# Side-chain replacements in an antibody Fv against an isochorismatase-like protein

The target was an isochorismatase-like domain-containing protein from Bacillota.

Target sequence (residues cited without a prefix): MKTILLVVDVQQALVDEGPAHKDEFLLNLNLLISTAHDYGVEVIYVRHDGGEGDVLAMDTEGWQLHSSLVPRVDEKIVDKRYSSAFRKTDLREYLDGKGVKRIILCGMQTEYCIDTTCKVAFEYGYDVIIPSGGTTTYTNPLLSGEKLVVYYERLIWNEPLATVKPMEEVLELLKSKK

Starting Fv (heavy chain H:, light chain L:, each numbered sequentially): VH: EVQLQQSGPELVQPGASVKISCKTSGYSITSNGVHWVKQSHGKSLEWIGGINQSLNKISYKQSFKDKATLTVDKSSSTAYMELNSLTSEDSAVYYCATGHSAYWGQGTLVTVSA VL: DILLTQSPAILSVSPGERVSFSCRASQSVGMQLHWFQQRINGSPRLLIEYANDSMSGIPSRFSGSGSGTDFTLTINSVESEDIADYYCQQPVTDVHTFGSGTKLEIK

Folding the sequences together gives this model.
């Protein structure tokens, strides 16, 4: 089953605001990316354009992918203006043109762009895998960021929308190209 | 349908410069990279460099760092390669390709004649 | 730079024969190796990405295998349209390299 790793909105300004488990989250992402590279799974990065005056305004330092991510010159970047990585982007055409059937989805924010992208990907018929510990978000007035991640992983995404797997299982999946 | 259309053949004098264009359609040059490859007549493929404007990243093979300059004009969806200080050893076909090398231009013949 | 060594330089086979192309990397590239076909007067064509992932529309007789430093492109039953040069390429770093190529001839 042809699989890609989709890394959503891991941008300098968003990471600098201190999301839940920031250091572990970044470590997990870099482990997913390096494993995907080593085992021939394409990595696609998504970057949100927040518009003029926003902390994520295009072409600002805050808008850039976080400095700990080192995309290669030949890798695909999807710039988006909406929560879904698919809306008004070339992502679906690109994935379908390559025969991609499965998306390993990671990044931020758990309850916003990740959730929207997960649901749209499911509706389009992709198999979605979310590695546990591969998403993050911020604390809000109702829930801590940590609790939001657990809530979405356990109660919203895992079956039938996506399959939430332990990070180690996702890494083994990448290594086997299964 | 992804297409990369390169500019036509160039016949140039030693010491001159040439700028080859690679116009893309069906491919977002702002969200994907473009790279360039040299093929001297009867020889193998030689990677020159790549540019991904979306990442603000340009990479060159060391032997081409002082020979080639890569740019992108996103308003026209066109990538460019400029070769400077041309010698007969620069006579070759030059290709542009998508970041994953899935799509290639038709090639641009550059002939450097004394 | 990562050097890619292809061998042999020329393969000459009869139609219907199985043929294998070898590519060796000077250091491990994991699975990050691509195979290209270039017919006479044509642009290179990506056949196999990431060592063993066939591109859409590539005939099933083409397959890739290997990891690390040793890679193989295989044509199970060679057809006349397969007459071409075959190249391996690695994109592990931001500086890509190609192998020197193997020419396939049909007897």
């Amino acid at each position: 089953m042809k699989t890609i790793l989709l890394v959503v909105d891991v941008q300098q300004a968003l990471v600098d605001e201190g999301p839940a488990h920031k250091d572990e989250f970044l470590l997990n992402l870099n482990l997913l990316i390096s494993t995907a590279h080593d085992y021939g799974v394409e990595v696609i990065y998504v970057r949100h354009d927040g518009g003029e005056g926003d902390v994520l305004a295009m072409d600002t330092e805050g808008w850039q992918l976080h400095s700990s991510l080192v995309p290669r010159v030949d890798e695909k970047i999807v710039d988006k203006r909406y929560s879904s990585a698919f809306r008004k982007t070339d992502l679906r055409e690109y994935l379908d043109g390559k025969g991609v059937k499965r998306i390993i989805l990671c990044g931020m924010q758990t309850e916003y762009c990740i959730d929207t992208t997960c649901k749209v990907a499911f509706e389009y018929g992709y198999d979605v895998i979310i590695p546990s510990g591969g998403t993050t978000t911020y604390t809000n007035p109702l829930l801590s960021g940590e609790k939001l991640v657990v809530y979405y992983e356990r109660l919203i995404w895992n079956e039938p929308l996506a399959t939430v797997k332990p990070m180690e299982e996702v890494l083994e999946l990448l290594k086997s190209k299964k | 349908e992804v297409q990369l259309q390169q500019s036509g053949p160039e016949l140039v004098q030693p010491g001159a410069s040439v700028k080859i264009s690679c116009k893309t359609s069906g491919y977002s040059i702002t969200s994907n990279g473009v790279h360039w490859v040299k093929q001297s007549h009867g020889k193998s493929l030689e990677w020159i460099g790549g540019i991904n404007q979306s990442l603000n990243k340009i990479s060159y093979k060391q032997s081409f760092k002082d020979k080639a300059t890569l740019t992108v004009d996103k308003s026209s969806s066109t990538a460019y390669m400029e070769l400077n200080s041309l010698t007969s050893e620069d006579s070759a076909v030059y290709y542009c390709a998508t970041g994953h090398s899935a799509y290639w231009g038709q090639g641009t013949l550059v002939t450097v004649s004394a | 730079d990562i050097l890619l060594t292809q061998s042999p330089a020329i393969l000459s086979v009869s139609p219907g024969e199985r043929v294998s192309f070898s590519c060796r990397a000077s250091q491990s590239v994991g699975m990050q190796l691509h195979w290209f076909q270039q017919r006479i007067n044509g642009s290179p064509r990506l056949l196999i990405e990431y060592a063993n992932d066939s591109m859409s529309g590539i005939p099933s007789r083409f397959s890739g295998s290997g990891s690390g430093t040793d890679f193989t492109l295989t044509i199970n039953s060679v057809e006349s349209e397969d007459i071409a040069d075959y190249y391996c390429q690695q994109p592990v770093t931001d500086v890509h390299t190609f192998g020197s190529g193997t020419k396939l001839e049909i007897k």

Nothing was assayed; all structures and effects on binding were model predictions.

## Mutant 1

H:S31->P/H:S54->N/L:S54->V appeared to leave predicted affinity below that of the starting design, which remained the parent. In CDR-H1, proline, which has no amide hydrogen, lost the backbone hydrogen bond of H:S31 to I77. In CDR-H2, H:N54 kept a backbone bond to R47 but lost serine's other contacts with R47, I77 and D79. Either loss could have mattered; L:S54 had only grazed K2.

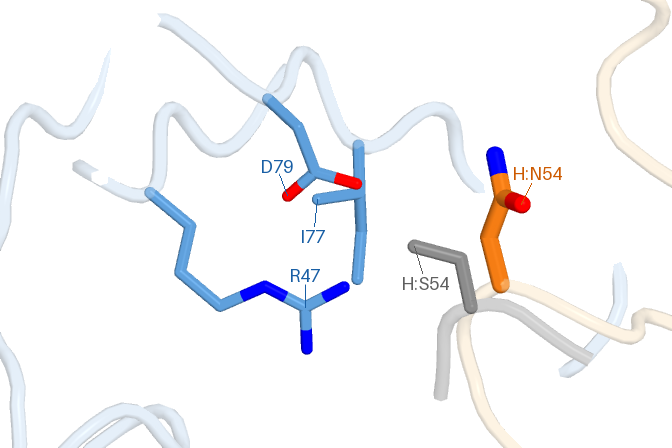
H:S54->N near R47, I77 and D79, with the old side chain gray, the new one orange and target residues blue. Each close-up shows one of several predicted models, with close polar atoms joined by dashes; only those that persist from model to model count as bonds in the text.

## Mutant 2

With H:N52->W/H:S54->V/L:E49->I, the complex was predicted to form far less readily, and no reliable pose emerged. In the parent, H:N52 had hydrogen-bonded to the V73 and E75 backbone, H:S54 to R47 and D79, while framework residue L:E49 had formed salt bridges with K2 and K98. Hydrophobic side chains were probably poor substitutes at these polar sites.

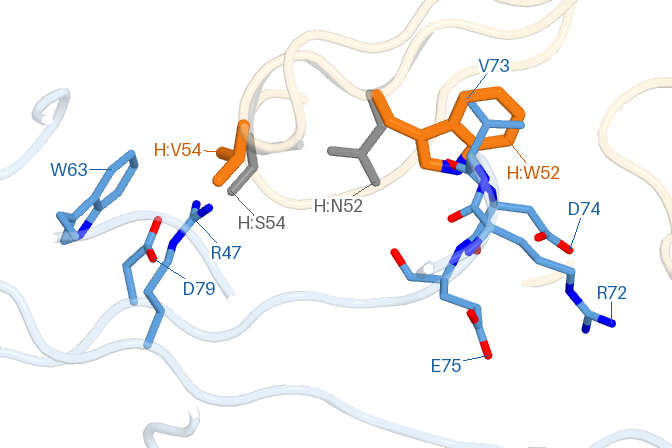
H:N52->W/H:S54->V overlaid on the parent's pose, near R47, V73, E75 and D79.

## Mutant 3

Carrying H:S31->R/H:G99->P/L:M31->L, the binder had a far weaker predicted interaction than the parent and could not be placed with confidence. H:S31 and L:M31 had made backbone bonds to I77 and D38, respectively. Bulky arginine or branched leucine may have disturbed these close approaches, or proline may have distorted CDR-H3, which had lain lightly against D74.

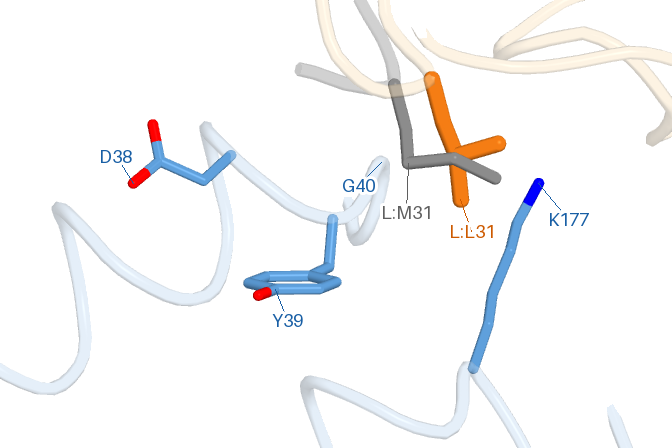
L:M31->L near D38, Y39, G40 and K177.

## Mutant 4

Relative to the parent, H:H100->G raised predicted affinity, and this mutant became the new parent. The CDR-H3 histidine had rested against E42 and hydrogen-bonded to it, whereas glycine made no lasting contact. The H:N32 bond to K76 and the packing of L:M31 against D38 also disappeared. These losses did not explain the gain; relief of crowding or loop strain was one possibility.

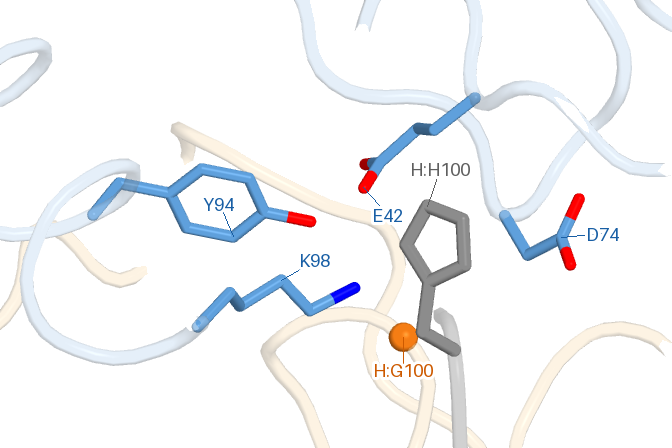
H:H100->G near E42, D74, Y94 and K98.

## Mutant 5

H:K57->A appeared to leave predicted affinity lower and was not retained. The CDR-H2 lysine had bonded to the P71 backbone and lain against V73, which alanine scarcely reached. L:D94 also lost its hold on V73, although H:Y27 gained a bond to K76. This single replacement suggested that lysine's reach and terminal amine helped secure the target's P71–V73 loop.

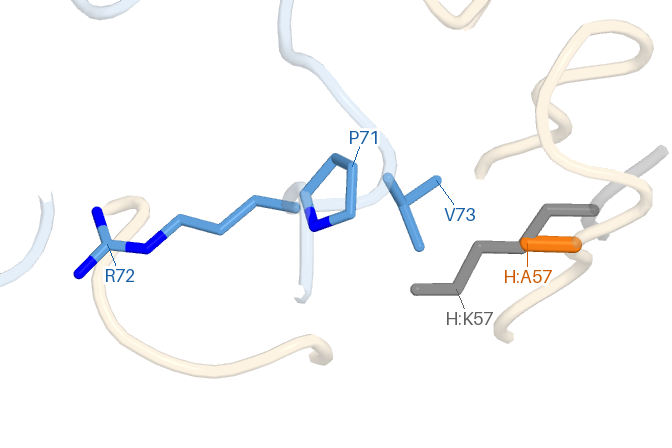
H:K57->A beside P71, R72 and V73.

## Mutant 6

After H:S31->Y/L:Q32->Y/L:E49->L, the complex was expected to form far less readily, and its pose was uncertain. In this parent, H:S31 had also bonded to K76 and D90, and L:Q32 of CDR-L1 had linked the H37 backbone and R72. Aromatic rings may have fitted these sites poorly, while leucine could not reproduce the L:E49 salt bridges.

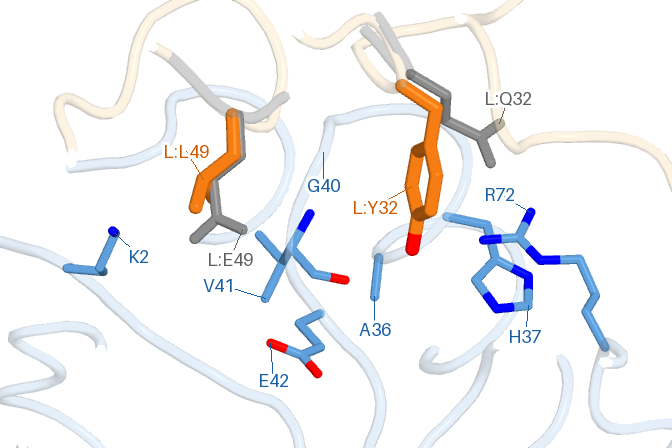
L:Q32->Y/L:E49->L overlaid on the parent's pose, near K2, H37, E42 and R72.

## Mutant 7

With H:Y27->N/H:G33->Y/H:S54->R/L:D94->K, the predicted interaction was far weaker than the parent's, and no dependable pose was found. Tyrosine may have overfilled the space between H:G33 and V73–E75, and arginine introduced positive charge near R47. The replacements also put at risk H:Y27 packing against Y94 and the L:D94 bond to the V73 backbone.

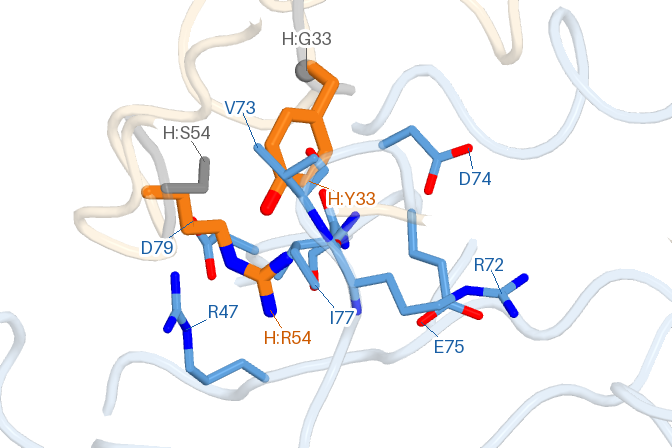
H:S54->R/H:G33->Y overlaid on the parent's pose, near R47, V73, D74 and E75.

## Mutant 8

Against the parent, H:S28->G/H:G33->E/L:E49->H/L:P91->R lowered predicted affinity. L:R91 in CDR-L3 gained a salt bridge to D74 and a backbone bond to R72, but H:E33 brought a like charge against D74. L:H49 kept only a hydrogen bond to K2 in place of two salt bridges. H:G28 remained peripheral, while neighboring residues lost contacts with K76, I77 and Y94. Together, these costs probably outweighed the new bonds.

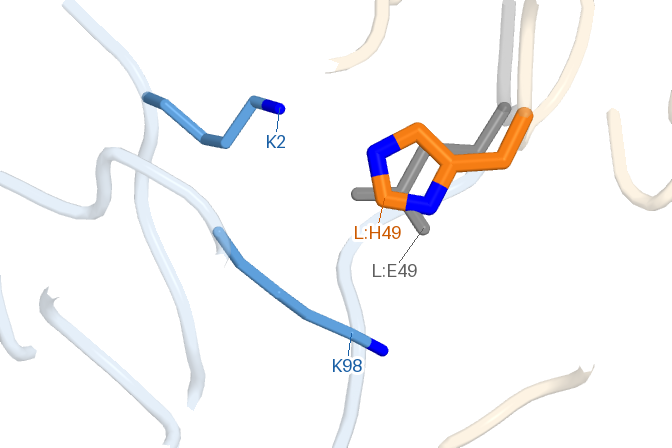
L:E49->H near K2 and K98.

## Mutant 9

H:S31->G/L:G30->L/L:D53->Q appeared to leave predicted affinity far lower. H:G31 preserved the backbone bond to I77 but had no hydroxyl for K76 and D90. Neutral L:Q53 in CDR-L2 gave up the salt bridge to K177. L:L30 settled against D38, yet L:M31 lost its backbone bond there. The added packing apparently did not make up for the missing polar contacts.

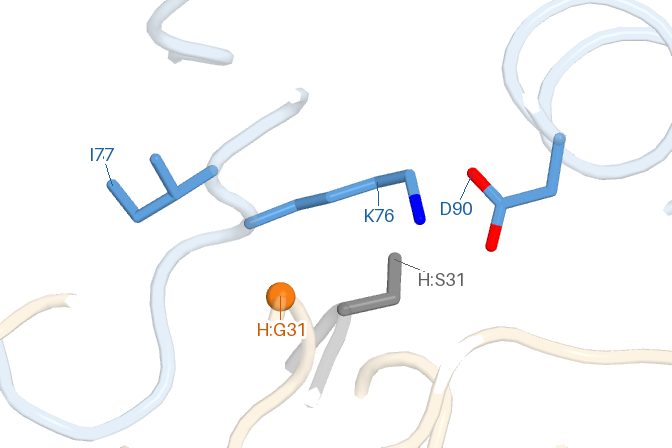
H:S31->G near K76, I77 and D90.

## Mutant 10

Following H:Y27->W/H:S31->M/H:I51->L, the complex was predicted to form less readily. Tryptophan covered E93 as well as Y94, and H:L51 stayed at the margin of V73. Methionine kept the I77 backbone bond but exchanged hydrogen bonds with K76 and D90 for packing against D79. That exchange was a plausible cost, despite new bonds from H:N32 to K76 and H:S54 to R47.

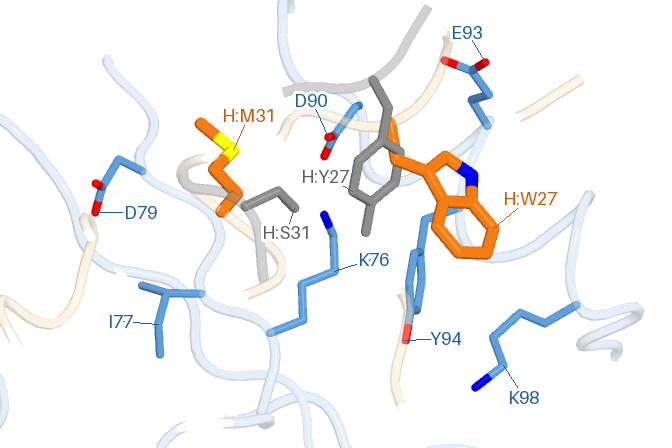
H:S31->M/H:Y27->W near K76, I77, D79, D90, E93 and Y94.

## Mutant 11

Carrying H:N52->L/L:Q32->W/L:E49->Y/L:S56->H, the binder had a weaker predicted interaction than the parent. L:W32 spread across H37, R72 and E75, L:Y49 contacted K2 and K98, and L:H56 engaged G97. However, both L:E49 salt bridges, the H:N52 bonds to V73 and E75, and the L:Q32 bond to R72 were lost, and CDR-H1 changed its bonding partners. Broader packing seemed a poor substitute for matched polar groups.

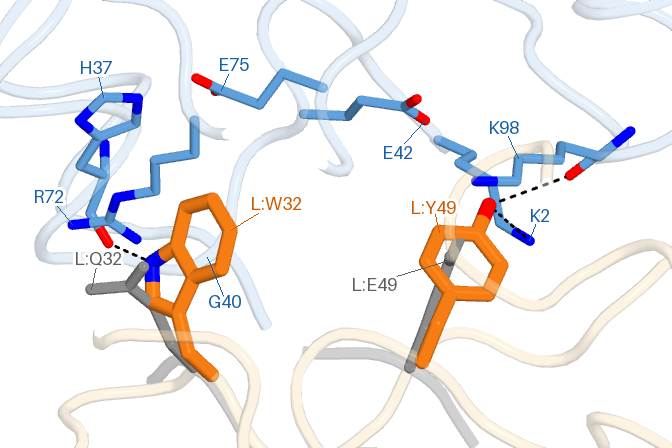
L:Q32->W/L:E49->Y near K2, H37, R72, E75 and K98.

## Mutant 12

H:Y27->R/H:S28->P/H:L55->S kept predicted affinity at about the parent's level and was not adopted. Arginine traded packing against Y94 for contact with D90 and a salt bridge to E93, suiting this acidic helix. Proline lost a marginal contact with D90, and serine gave up most of leucine's nonpolar contact with P71 and I77. Gains and losses may have canceled.

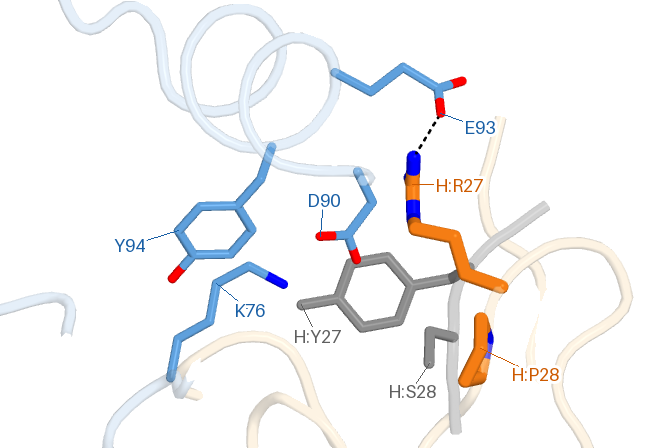
H:Y27->R/H:S28->P near K76, D90, E93 and Y94.

## Mutant 13

H:G33->A/L:S54->L/L:V92->E appeared to leave predicted affinity higher, and the mutant became the parent. Alanine's methyl group met D74, apparently fitting where tyrosine and glutamate had accompanied declines. In CDR-L3, L:E92 replaced a backbone bond to R72 with a salt bridge, while L:Q32 released R72. L:L54 remained peripheral, and CDR-H1 gained bonds to K76 and D90. The individual contributions were not separated.

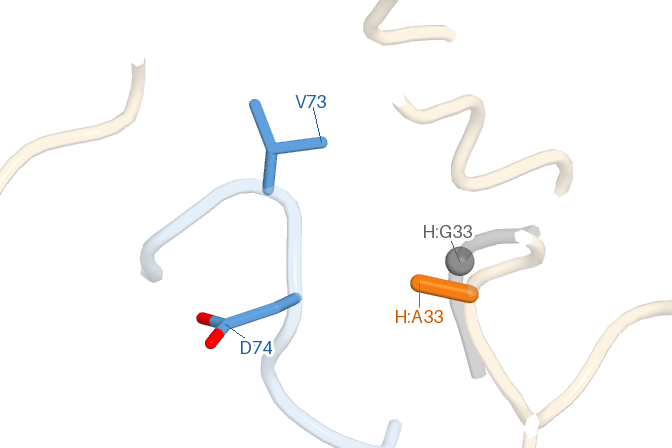
H:G33->A beside V73 and D74.

## Mutant 14

With H:S54->G/H:I58->T/L:G30->N/L:P91->V, the complex was predicted to form more readily, and all four replacements were carried forward. L:N30 added a hydrogen bond and packing at D38. H:G54 retained the backbone bond to R47 while shedding contacts with I77 and D79, suggesting that serine's side chain was dispensable here. H:T58 and L:V91 only brushed V73 and R72, respectively. No single replacement could be credited.

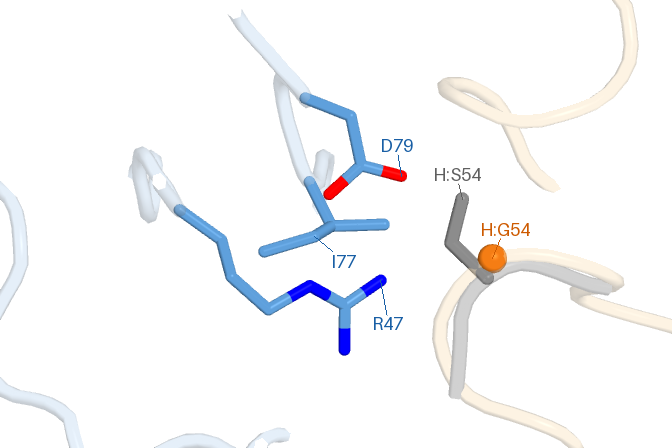
H:S54->G near R47, I77 and D79.

## Mutant 15

Bearing H:G26->T/H:G99->L/L:S56->F/L:D94->G, the binder had a weaker predicted interaction than the parent. H:L99 and L:F56 added packing against target residues Y94 and G99, and H:T26 stayed marginal. L:G94, however, lost contact with V73, and the bonds from H:H35 to D74 and H:K57 to P71 disappeared. A looser grip on the P71–D74 loop was the likeliest cause.

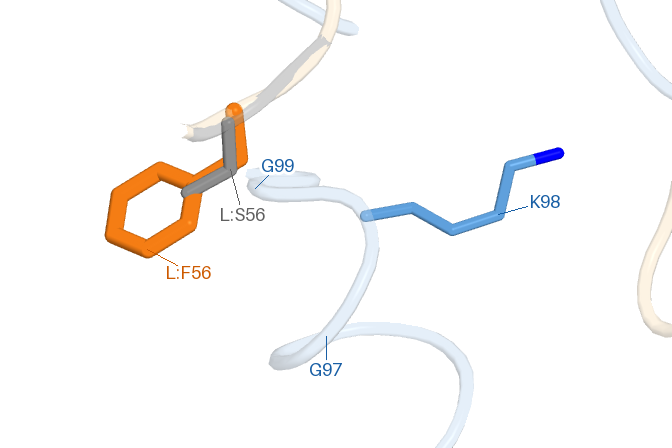
L:S56->F near G97, K98 and G99.

## Mutant 16

Relative to the parent, H:S59->M/L:Q32->Y/L:M55->Y/L:H96->K sharply lowered predicted affinity. Each replacement added contacts: H:M59 with V73, L:Y32 with H37 and R72, L:Y55 with G97, and L:K96 through a salt bridge to D74. Meanwhile, H:H35 lost D74 and H:N52 no longer packed against V73. Lysine may have displaced H:H35, but the contacts did not account for so large a decline.

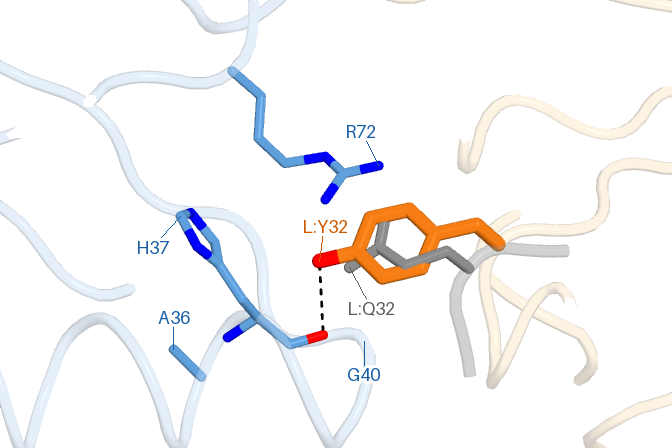
L:Q32->Y near A36, H37, G40 and R72.

## Mutant 17

H:A102->L/L:N30->G/L:H96->L appeared to leave predicted affinity about where it was, and the parent was kept. H:L102 in CDR-H3 gained packing against G97, whereas L:L96 lost contact with D74. Restoring L:G30 removed the asparagine's bond to D38, and the L:M31 backbone bond to D38 also vanished. Either these contacts contributed little or the new packing offset them.

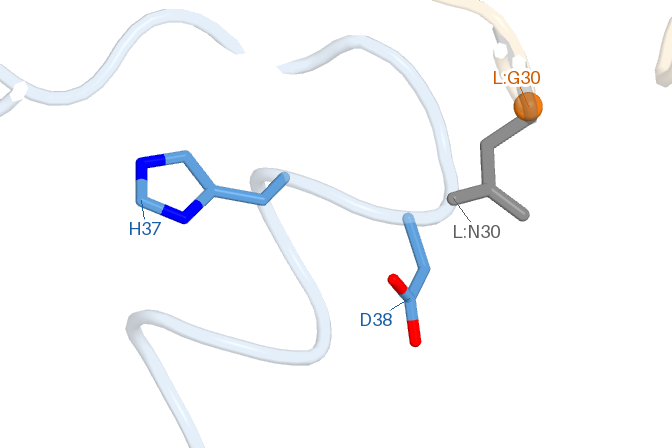
L:N30->G beside H37 and D38.

## Overall best design

Mutant 14, which also carried the replacements from mutants 4 and 13, was the best design. Its predicted binding was far better than that of the starting Fv, and its interface was modelled with confidence.

Final sequence: VH: EVQLQQSGPELVQPGASVKISCKTSGYSITSNAVHWVKQSHGKSLEWIGGINQGLNKTSYKQSFKDKATLTVDKSSSTAYMELNSLTSEDSAVYYCATGGSAYWGQGTLVTVSA VL: DILLTQSPAILSVSPGERVSFSCRASQSVNMQLHWFQQRINGSPRLLIEYANDLMSGIPSRFSGSGSGTDFTLTINSVESEDIADYYCQQVETDVHTFGSGTKLEIK

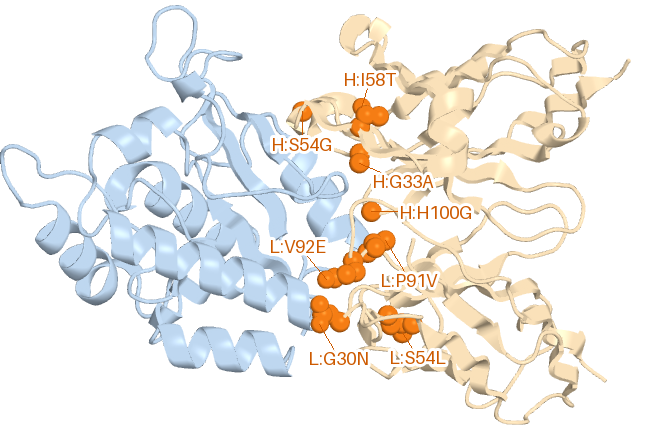
The final complex, with the target pale blue, the binder pale orange and side chains differing from the start shown as orange spheres.

## What the predictions favored

The predictions favored a close, largely polar grip on P71–I77. H:N52, H:K57 and L:D94 supplied hydrogen bonds to the target backbone, H:H35 engaged D74, and H:L55 offered nonpolar contact to P71 and I77. The small hydroxyl side chain of H:S31 reached K76 and D90 while its backbone paired with I77. Acidic side chains suited the target's basic residues: L:E49 for K2 and K98, L:D53 for K177, and L:E92 for R72. L:M31 and L:Q32 held the backbone of D38 and H37.

Small residues were favored at H:33 (alanine), H:54 and H:100 (glycine), whereas H:27, H:55, L:30 and L:96 tolerated change in combination. Only the preferences for glycine over histidine at H:100 and lysine over alanine at H:57 were isolated. With that caveat, the predictions argued against replacing H:S31, removing the charge of L:E49, placing aromatics at L:32 or bulk at H:33, and trading the polar contacts of H:N52 or L:D94 for packing elsewhere.